Editing a nanobody against a SUKH-4 immunity protein

The target is a SUKH-4 immunity protein from Actinomycetes, possibly a single domain of it: MSDWEQFLDRVPWFGGTAVAGEAKPWTRGPVPGLPALSALLGSATVTPVSEDGEAYELLTWGPPEDRRGWLCHPPRQEGTEEFHPIHRAFLAVCGGITEWFGEPGSWWRNLDEVLTADIANMQLSEVLDAGLEVPVQADEYYVVAVEANGNLTLAHHRSGRLLLFAQDHAFTGATPLPDCPPLLTIDEIPDLATWIETCAPAHQP

The starting nanobody, numbered sequentially like the target: QVQLQESGGGLVQPGGSLRLSCAASGSTSSIKFTGWYRQPPGKQREWVATIHRDGRLEYADSVKGRFAISRDNAKNTVYLQMNDLKPEDTAVYYCNALARGRLSWGQGTQVTVSS

Predicted complex (target, then binder):
Amino acid sequence: MSDWEQFLDRVPWFGGTAVAGEAKPWTRGPVPGLPALSALLGSATVTPVSEDGEAYELLTWGPPEDRRGWLCHPPRQEGTEEFHPIHRAFLAVCGGITEWFGEPGSWWRNLDEVLTADIANMQLSEVLDAGLEVPVQADEYYVVAVEANGNLTLAHHRSGRLLLFAQDHAFTGATPLPDCPPLLTIDEIPDLATWIETCAPAHQP
Amino acid sequence: QVQLQESGGGLVQPGGSLRLSCAASGSTSSIKFTGWYRQPPGKQREWVATIHRDGRLEYADSVKGRFAISRDNAKNTVYLQMNDLKPEDTAVYYCNALARGRLSWGQGTQVTVSS
């Protein structure tokens, strides 16, 4: 079975009109600043996909009978000038993840969109109630991941500092900020680069 | 893009029921999930329930067993059936949808639970 056929067996709700093209090996080279991601993607196969005039790519790796991967947007350079440099480096080779081929692990578990340019246009200042004071500059944090339950993963666009915004405050491995319970740091994952480098490889079987 | 419009809010007594509707228009085939949120007076907006494209349902603990989310694909409408309503359920209820990496929100519908 092709990678696209294996994907549709596991994600049968995706795009009944989607058409896959020829799968090709990864040729985009390493991602500066993200060596673990680069090692993962270096083993990938890229399948172009079209659905109703929209372009996607299925990135896949793993044994031939048990493929894993990501359904992604194509690489993107336009409209990314305000994003953290590590995010832009990621977008140069992968336009962000919109569907999972196989269950992701680690802090990417339950995420529905990861690192796409469109979600990155949302800022922390847009999700806070009026009058809620936060111990950070809310217009300097933007969205790098979305969960269906309303939780967000945020990065600082200069430093790459990583925060969770979560209505439920009880997370194993995350610590609320002082005087701001909806914002949390993730233990041992202080920034965007670390988040990518520990979470992306955790998607492997 | 996707546009969302909520309806079905109103005044109800404790123990009563309401059904909210979230009607979607535009590129609705690309919707990955539709969620319900509420903002009680003077509080943060909070998540209530989600229905995923594949039919999985998720609920906040505060509404499990009382609220039910469902979808009618032919009408591009997601429903929130709210039963056994309590004064603390008083809020503006919003729906949202994620489609092609963009969150779209409706304008909200007021639910008031008061005797």

Nothing here is measured; every structure and outcome is a computed prediction.

Mutant 1. The binder's Arg53, in CDR2, rests against target Trp13. Should Arg53 to Asp be kept, cut or met with indifference? Result: Cut; predicted binding is far worse. No reliable pose emerges. Aspartate probably offers tryptophan too little surface and repels nearby target glutamates.

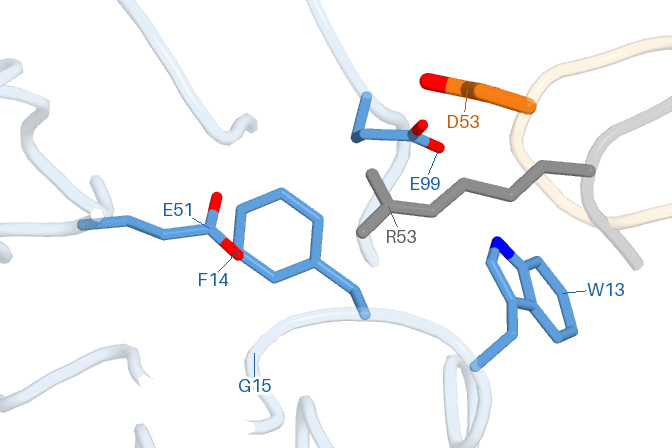
Arg53 to Asp near target Trp13, Glu51 and Glu99, with the old side chain gray, the new one orange and target residues blue. Each close-up shows one of several predicted models, with close polar atoms joined by dashes; the description keeps to bonds found in a majority of the models.

Mutant 2. The binder's His52, in CDR2, only grazes target Asp112 and Ala148. What is the predicted effect of His52 to Asn on binding? Result: Negative. Asparagine grazes the same residues. Binder Trp47 gains a hydrogen bond to target Asn149's backbone, while binder Gln44 stops packing on target Asp129. These shifts do not explain the decline.

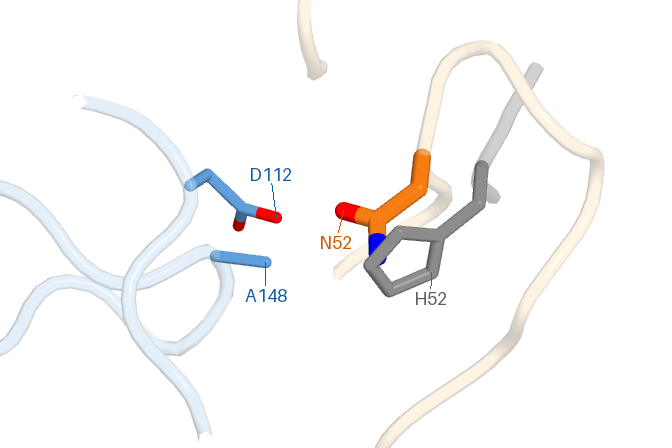
His52 to Asn beside target Asp112 and Ala148.

Mutant 3. The binder's Lys32, in CDR1, hydrogen-bonds to the backbones of target Thr98 and Asp112 and forms a salt bridge with Glu113. How does Lys32 to Arg change affinity? Result: It is predicted to lower it greatly, and the pose becomes uncertain. The charge is unchanged, so arginine's broad, flat tip probably misfits a site suited to lysine's compact one.

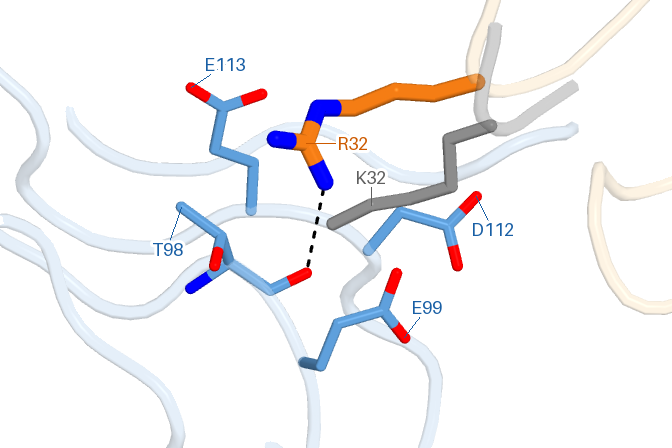
Lys32 to Arg near target Thr98, Asp112 and Glu113.

Mutant 4. The binder's Leu98, in CDR3, lies against target Glu113. What is your call on Leu98 to Arg: keep, cut or indifferent? Result: Cut; modelled binding worsens. No dependable pose is found. Although a glutamate is close, the target's greasy Ile119 and Val146 may make this a poor place for a charge.

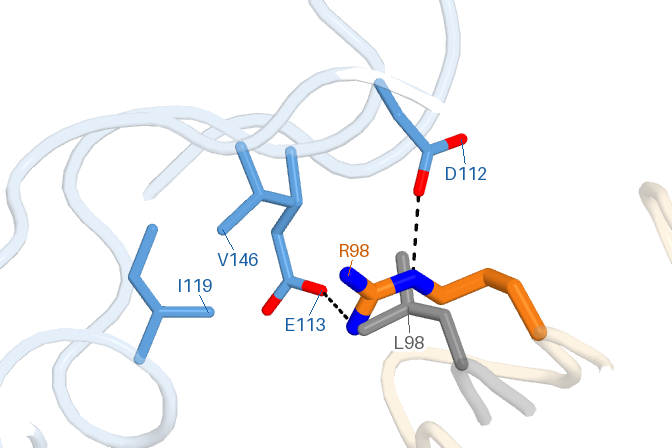
Leu98 to Arg near target Glu113, Ile119 and Val146.

Mutant 5. The binder's Asp54, in CDR2, touches target Trp13. What, is the computed effect of Asp54 to Ser on binding? Result: Positive, and this becomes the best design so far. Serine still touches Trp13, and binder Arg56 gains a salt bridge with target Asp112. Replacing a negative charge with a small polar group may free Arg56 to reach the acidic target.

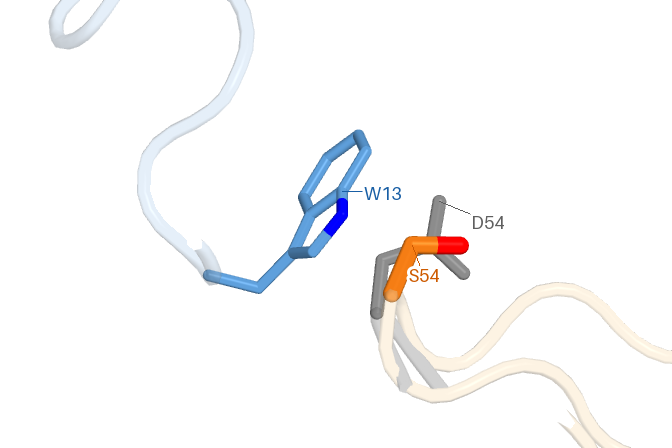
Asp54 to Ser beside target Trp13.

Mutant 6. The binder's new Ser54 sits against target Trp13. What does Ser54 to Ala do to affinity? Result: It is expected to lower it, so serine stays. Alanine also contacts Trp13, but the bridge from binder Arg56 to target Asp112 disappears. Removing the charge is apparently not enough; the hydroxyl may help arrange the loop.

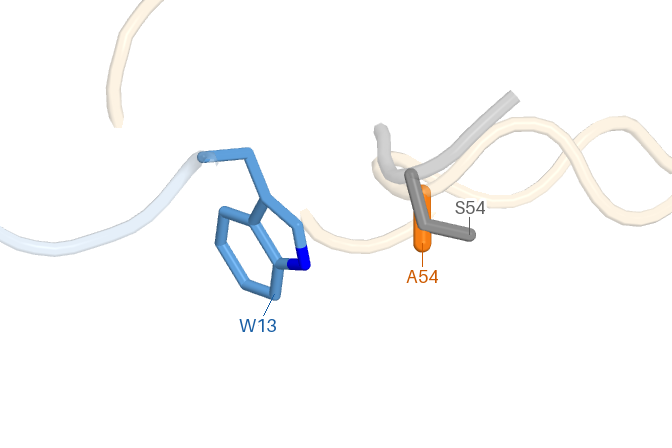
Ser54 to Ala beside target Trp13.

Mutant 7. The binder's Phe33, in CDR1, covers target Asp112, Val146, Glu147 and Ala148, while its Arg100, in CDR3, packs and pairs with target Glu54. Keep, cut or indifferent for Phe33 to Asn with Arg100 to Lys? Result: Cut; computed binding worsens sharply. Asn33 hydrogen-bonds to Asp112 but packs only on Ala148, and Lys100 merely brushes target Glu54 and Asp118. Binder Arg53 gains a salt bridge and binder Leu98 some packing, while binder Arg56 loses its bridge. Either edit could be responsible.

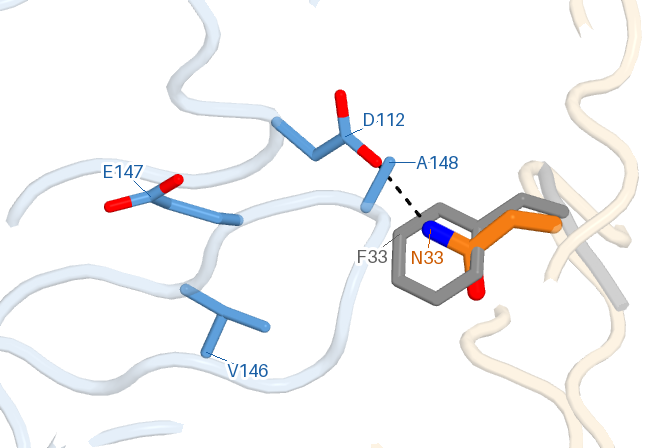
Phe33 to Asn near target Asp112, Val146, Glu147 and Ala148.

Mutant 8. The binder's Ser30, in CDR1, has no lasting target contact, and its Leu103, in CDR3, touches target Met122. How do Ser30 to Arg and Leu103 to Phe together affect predicted binding? Result: Positively, and both join the best design so far. Arg30 forms a salt bridge with target Glu51 and lies against target Glu54; Phe103 reaches target Val146 as well as Met122. Charge pairing and wider hydrophobic contact could both help, but their shares are unknown.

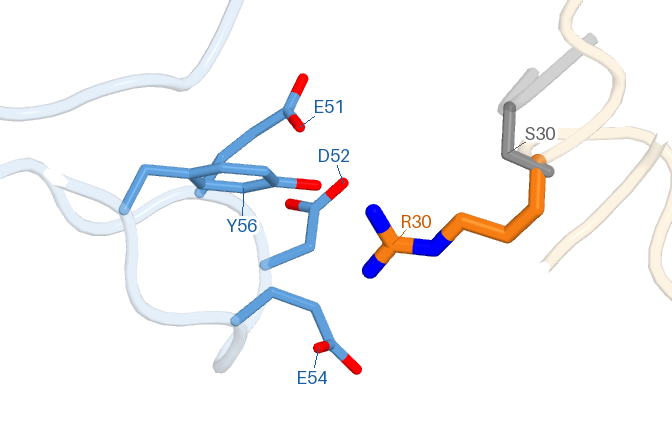
Ser30 to Arg near target Glu51, Asp52, Glu54 and Tyr56.

Mutant 9. The binder's Phe33 still spans target Asp112 and Val146 through Ala148. How does Phe33 to Asn alone change affinity? Result: It is predicted to lower it greatly. Asparagine again bonds to Asp112 and packs only on Ala148, and binder Arg53 bridges to target Glu99. These polar gains seem unable to replace the ring's packing, so this edit could account for mutant 7's decline.

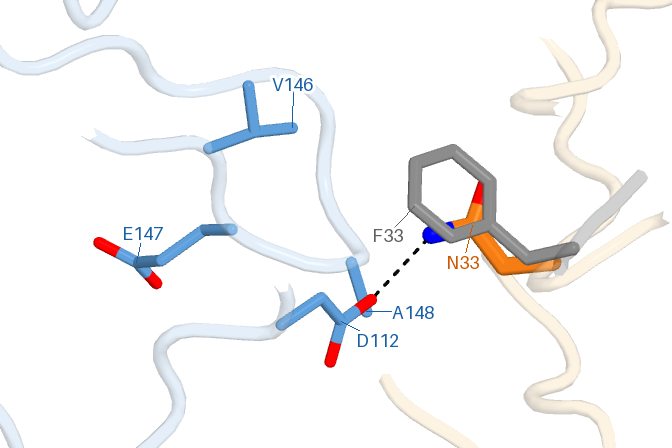
Phe33 to Asn against target Asp112, Val146, Glu147 and Ala148.

Mutant 10. With the binder's Phe33 on that same patch, would you keep, cut or shrug at Phe33 to Met? Result: Cut; modelled binding is much worse. Methionine touches target Asp112 and Ala148 but misses Val146 and Glu147. A flexible hydrophobic chain is probably a poor substitute for a broad, rigid ring.

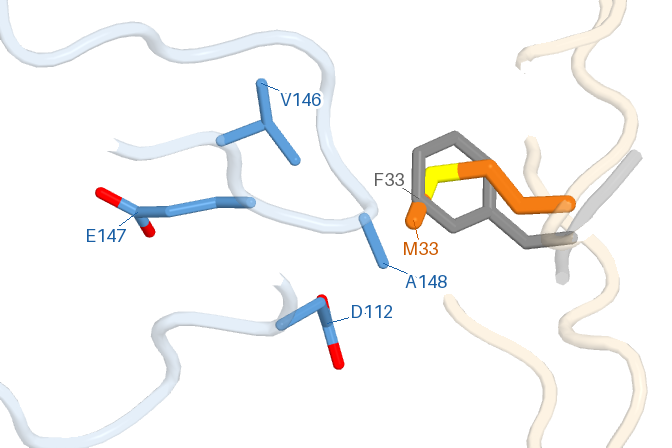
Phe33 to Met near target Asp112, Val146, Glu147 and Ala148.

Mutant 11. The binder's Leu98 now only skims target Glu113 and Val146. What is the predicted effect of Leu98 to Tyr on binding? Result: Positive, and tyrosine enters the best design so far. It packs against both residues and hydrogen-bonds to Glu113, although binder Lys32 loses its salt bridge there. An uncharged ring with a polar tip likely suits this half-greasy, half-acidic spot better than leucine or arginine.

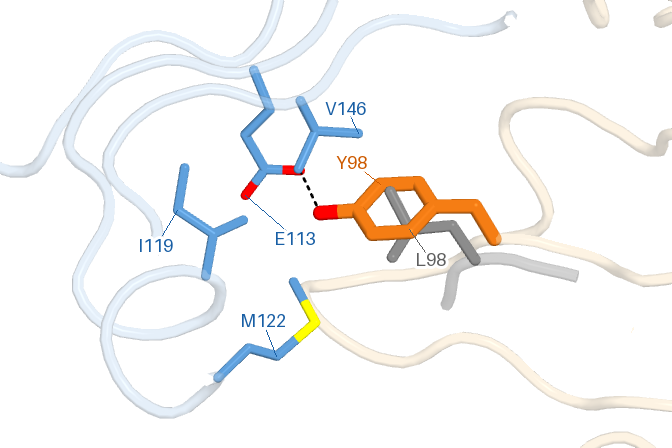
Leu98 to Tyr near target Glu113, Ile119, Met122 and Val146.

Mutant 12. The binder's His52 now hydrogen-bonds to target Asp112. How does His52 to Ile change affinity? Result: It is predicted to leave it about unchanged, and histidine stays. Isoleucine packs on target Ala148 instead. Binder Arg30 loses a hydrogen bond to target Glu51's backbone, and binder Arg53 leaves target Trp13. The new packing, which asparagine did not supply, may offset these losses.

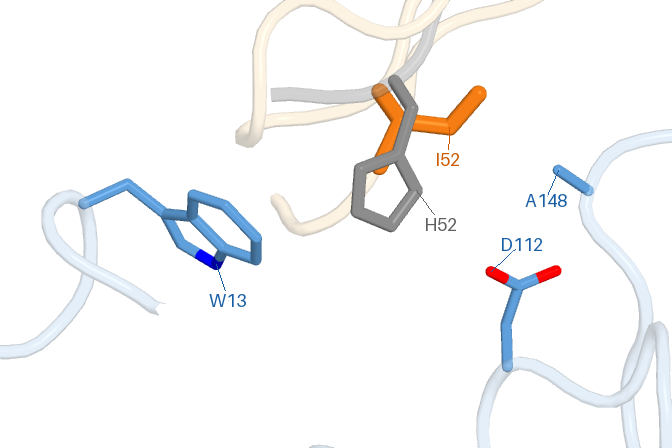
His52 to Ile near target Trp13, Asp112 and Ala148.

Mutant 13. In the binder's CDR2, Ser54 contacts target Trp13 and Glu58 grazes target Asn149. Your call on Ser54 to Val with Glu58 to Asp: keep, cut or indifferent? Result: Cut; predicted binding falls steeply. Valine still meets Trp13, while Asp58 has no stable contact. Binder Arg30 and Lys32 lose hydrogen bonds, and binder Trp47 leaves target His169. Such scattered losses suggest a shifted fit, which cannot be pinned on either edit.

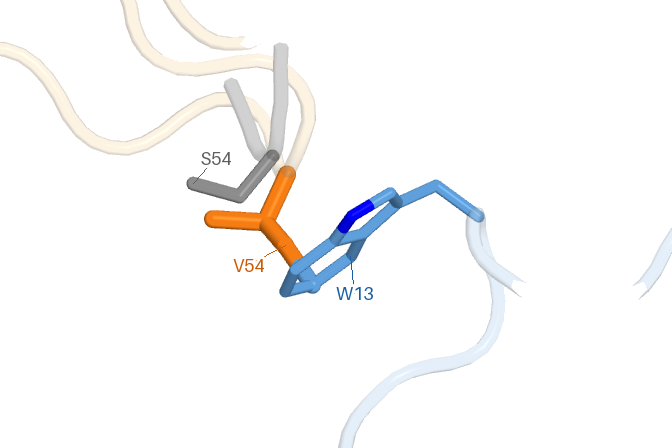
Ser54 to Val beside target Trp13.

Mutant 14. The binder's Phe103 rests on target Met122 and Val146. What is the computed effect of Phe103 to Asp on binding? Result: Negative. Aspartate holds no steady contact, and binder Tyr98 stops packing on target Glu113. A short, charged side chain presumably leaves the hydrophobic patch uncovered.

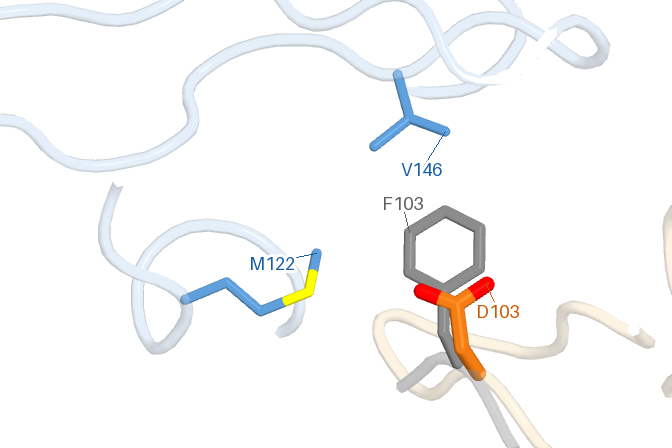
Phe103 to Asp near target Met122 and Val146.

Mutant 15. The binder's Phe33 retains its contacts with target Asp112, Val146, Glu147 and Ala148. With Tyr98 now in the binder, how does Phe33 to Met change affinity? Result: It is again expected to lower it greatly. Methionine reaches Glu147 this time but still misses Val146, and binder Arg30 and Lys32 lose hydrogen bonds. The ring may help seat all of CDR1.

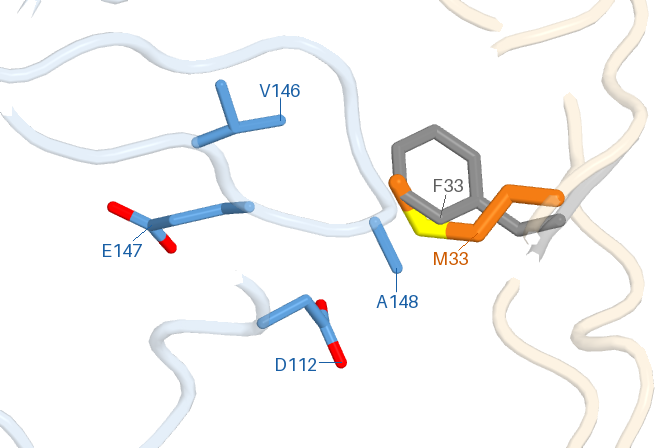
Phe33 to Met beside target Asp112, Val146, Glu147 and Ala148.

The overall best is mutant 11, carrying Ser30 to Arg, Asp54 to Ser, Leu98 to Tyr and Leu103 to Phe. It is predicted to bind far better than the start, with a confidently modelled interface: QVQLQESGGGLVQPGGSLRLSCAASGSTSRIKFTGWYRQPPGKQREWVATIHRSGRLEYADSVKGRFAISRDNAKNTVYLQMNDLKPEDTAVYYCNAYARGRFSWGQGTQVTVSS

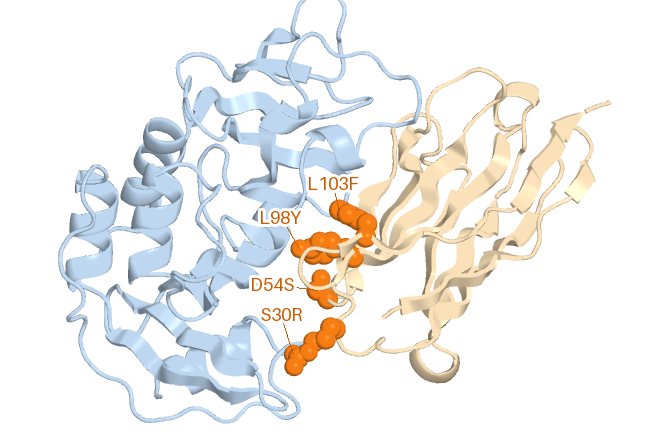
The final complex, with the target pale blue, the binder pale orange and side chains that differ from the start as orange spheres.

Against this target, the predictions favor aromatic rings around target Val146: phenylalanine at binder position 33, tyrosine at 98, where it also bonds to target Glu113, and phenylalanine at 103, which also covers target Met122. They favor lysine at binder 32, bonding to target Thr98 and Asp112, and arginine at 53, beside target Trp13 and Glu99. Binder arginines 30, 56 and 100 pair with target Glu51, Asp112 and Glu54 respectively, though none is tested alone. Binder position 54 does best with serine, and 52 accepts histidine or isoleucine. The binder's unedited Gln44, Arg45, Trp47 and Thr50 add further contacts.

The predictions argue against aspartate at binder 53, 54 or 103, alanine at 54, asparagine at 52, and giving up the ring at 33. Although the target surface is acidic, positive charge helps only where it appears to fit, and arginine is disfavored at binder 32 and 98.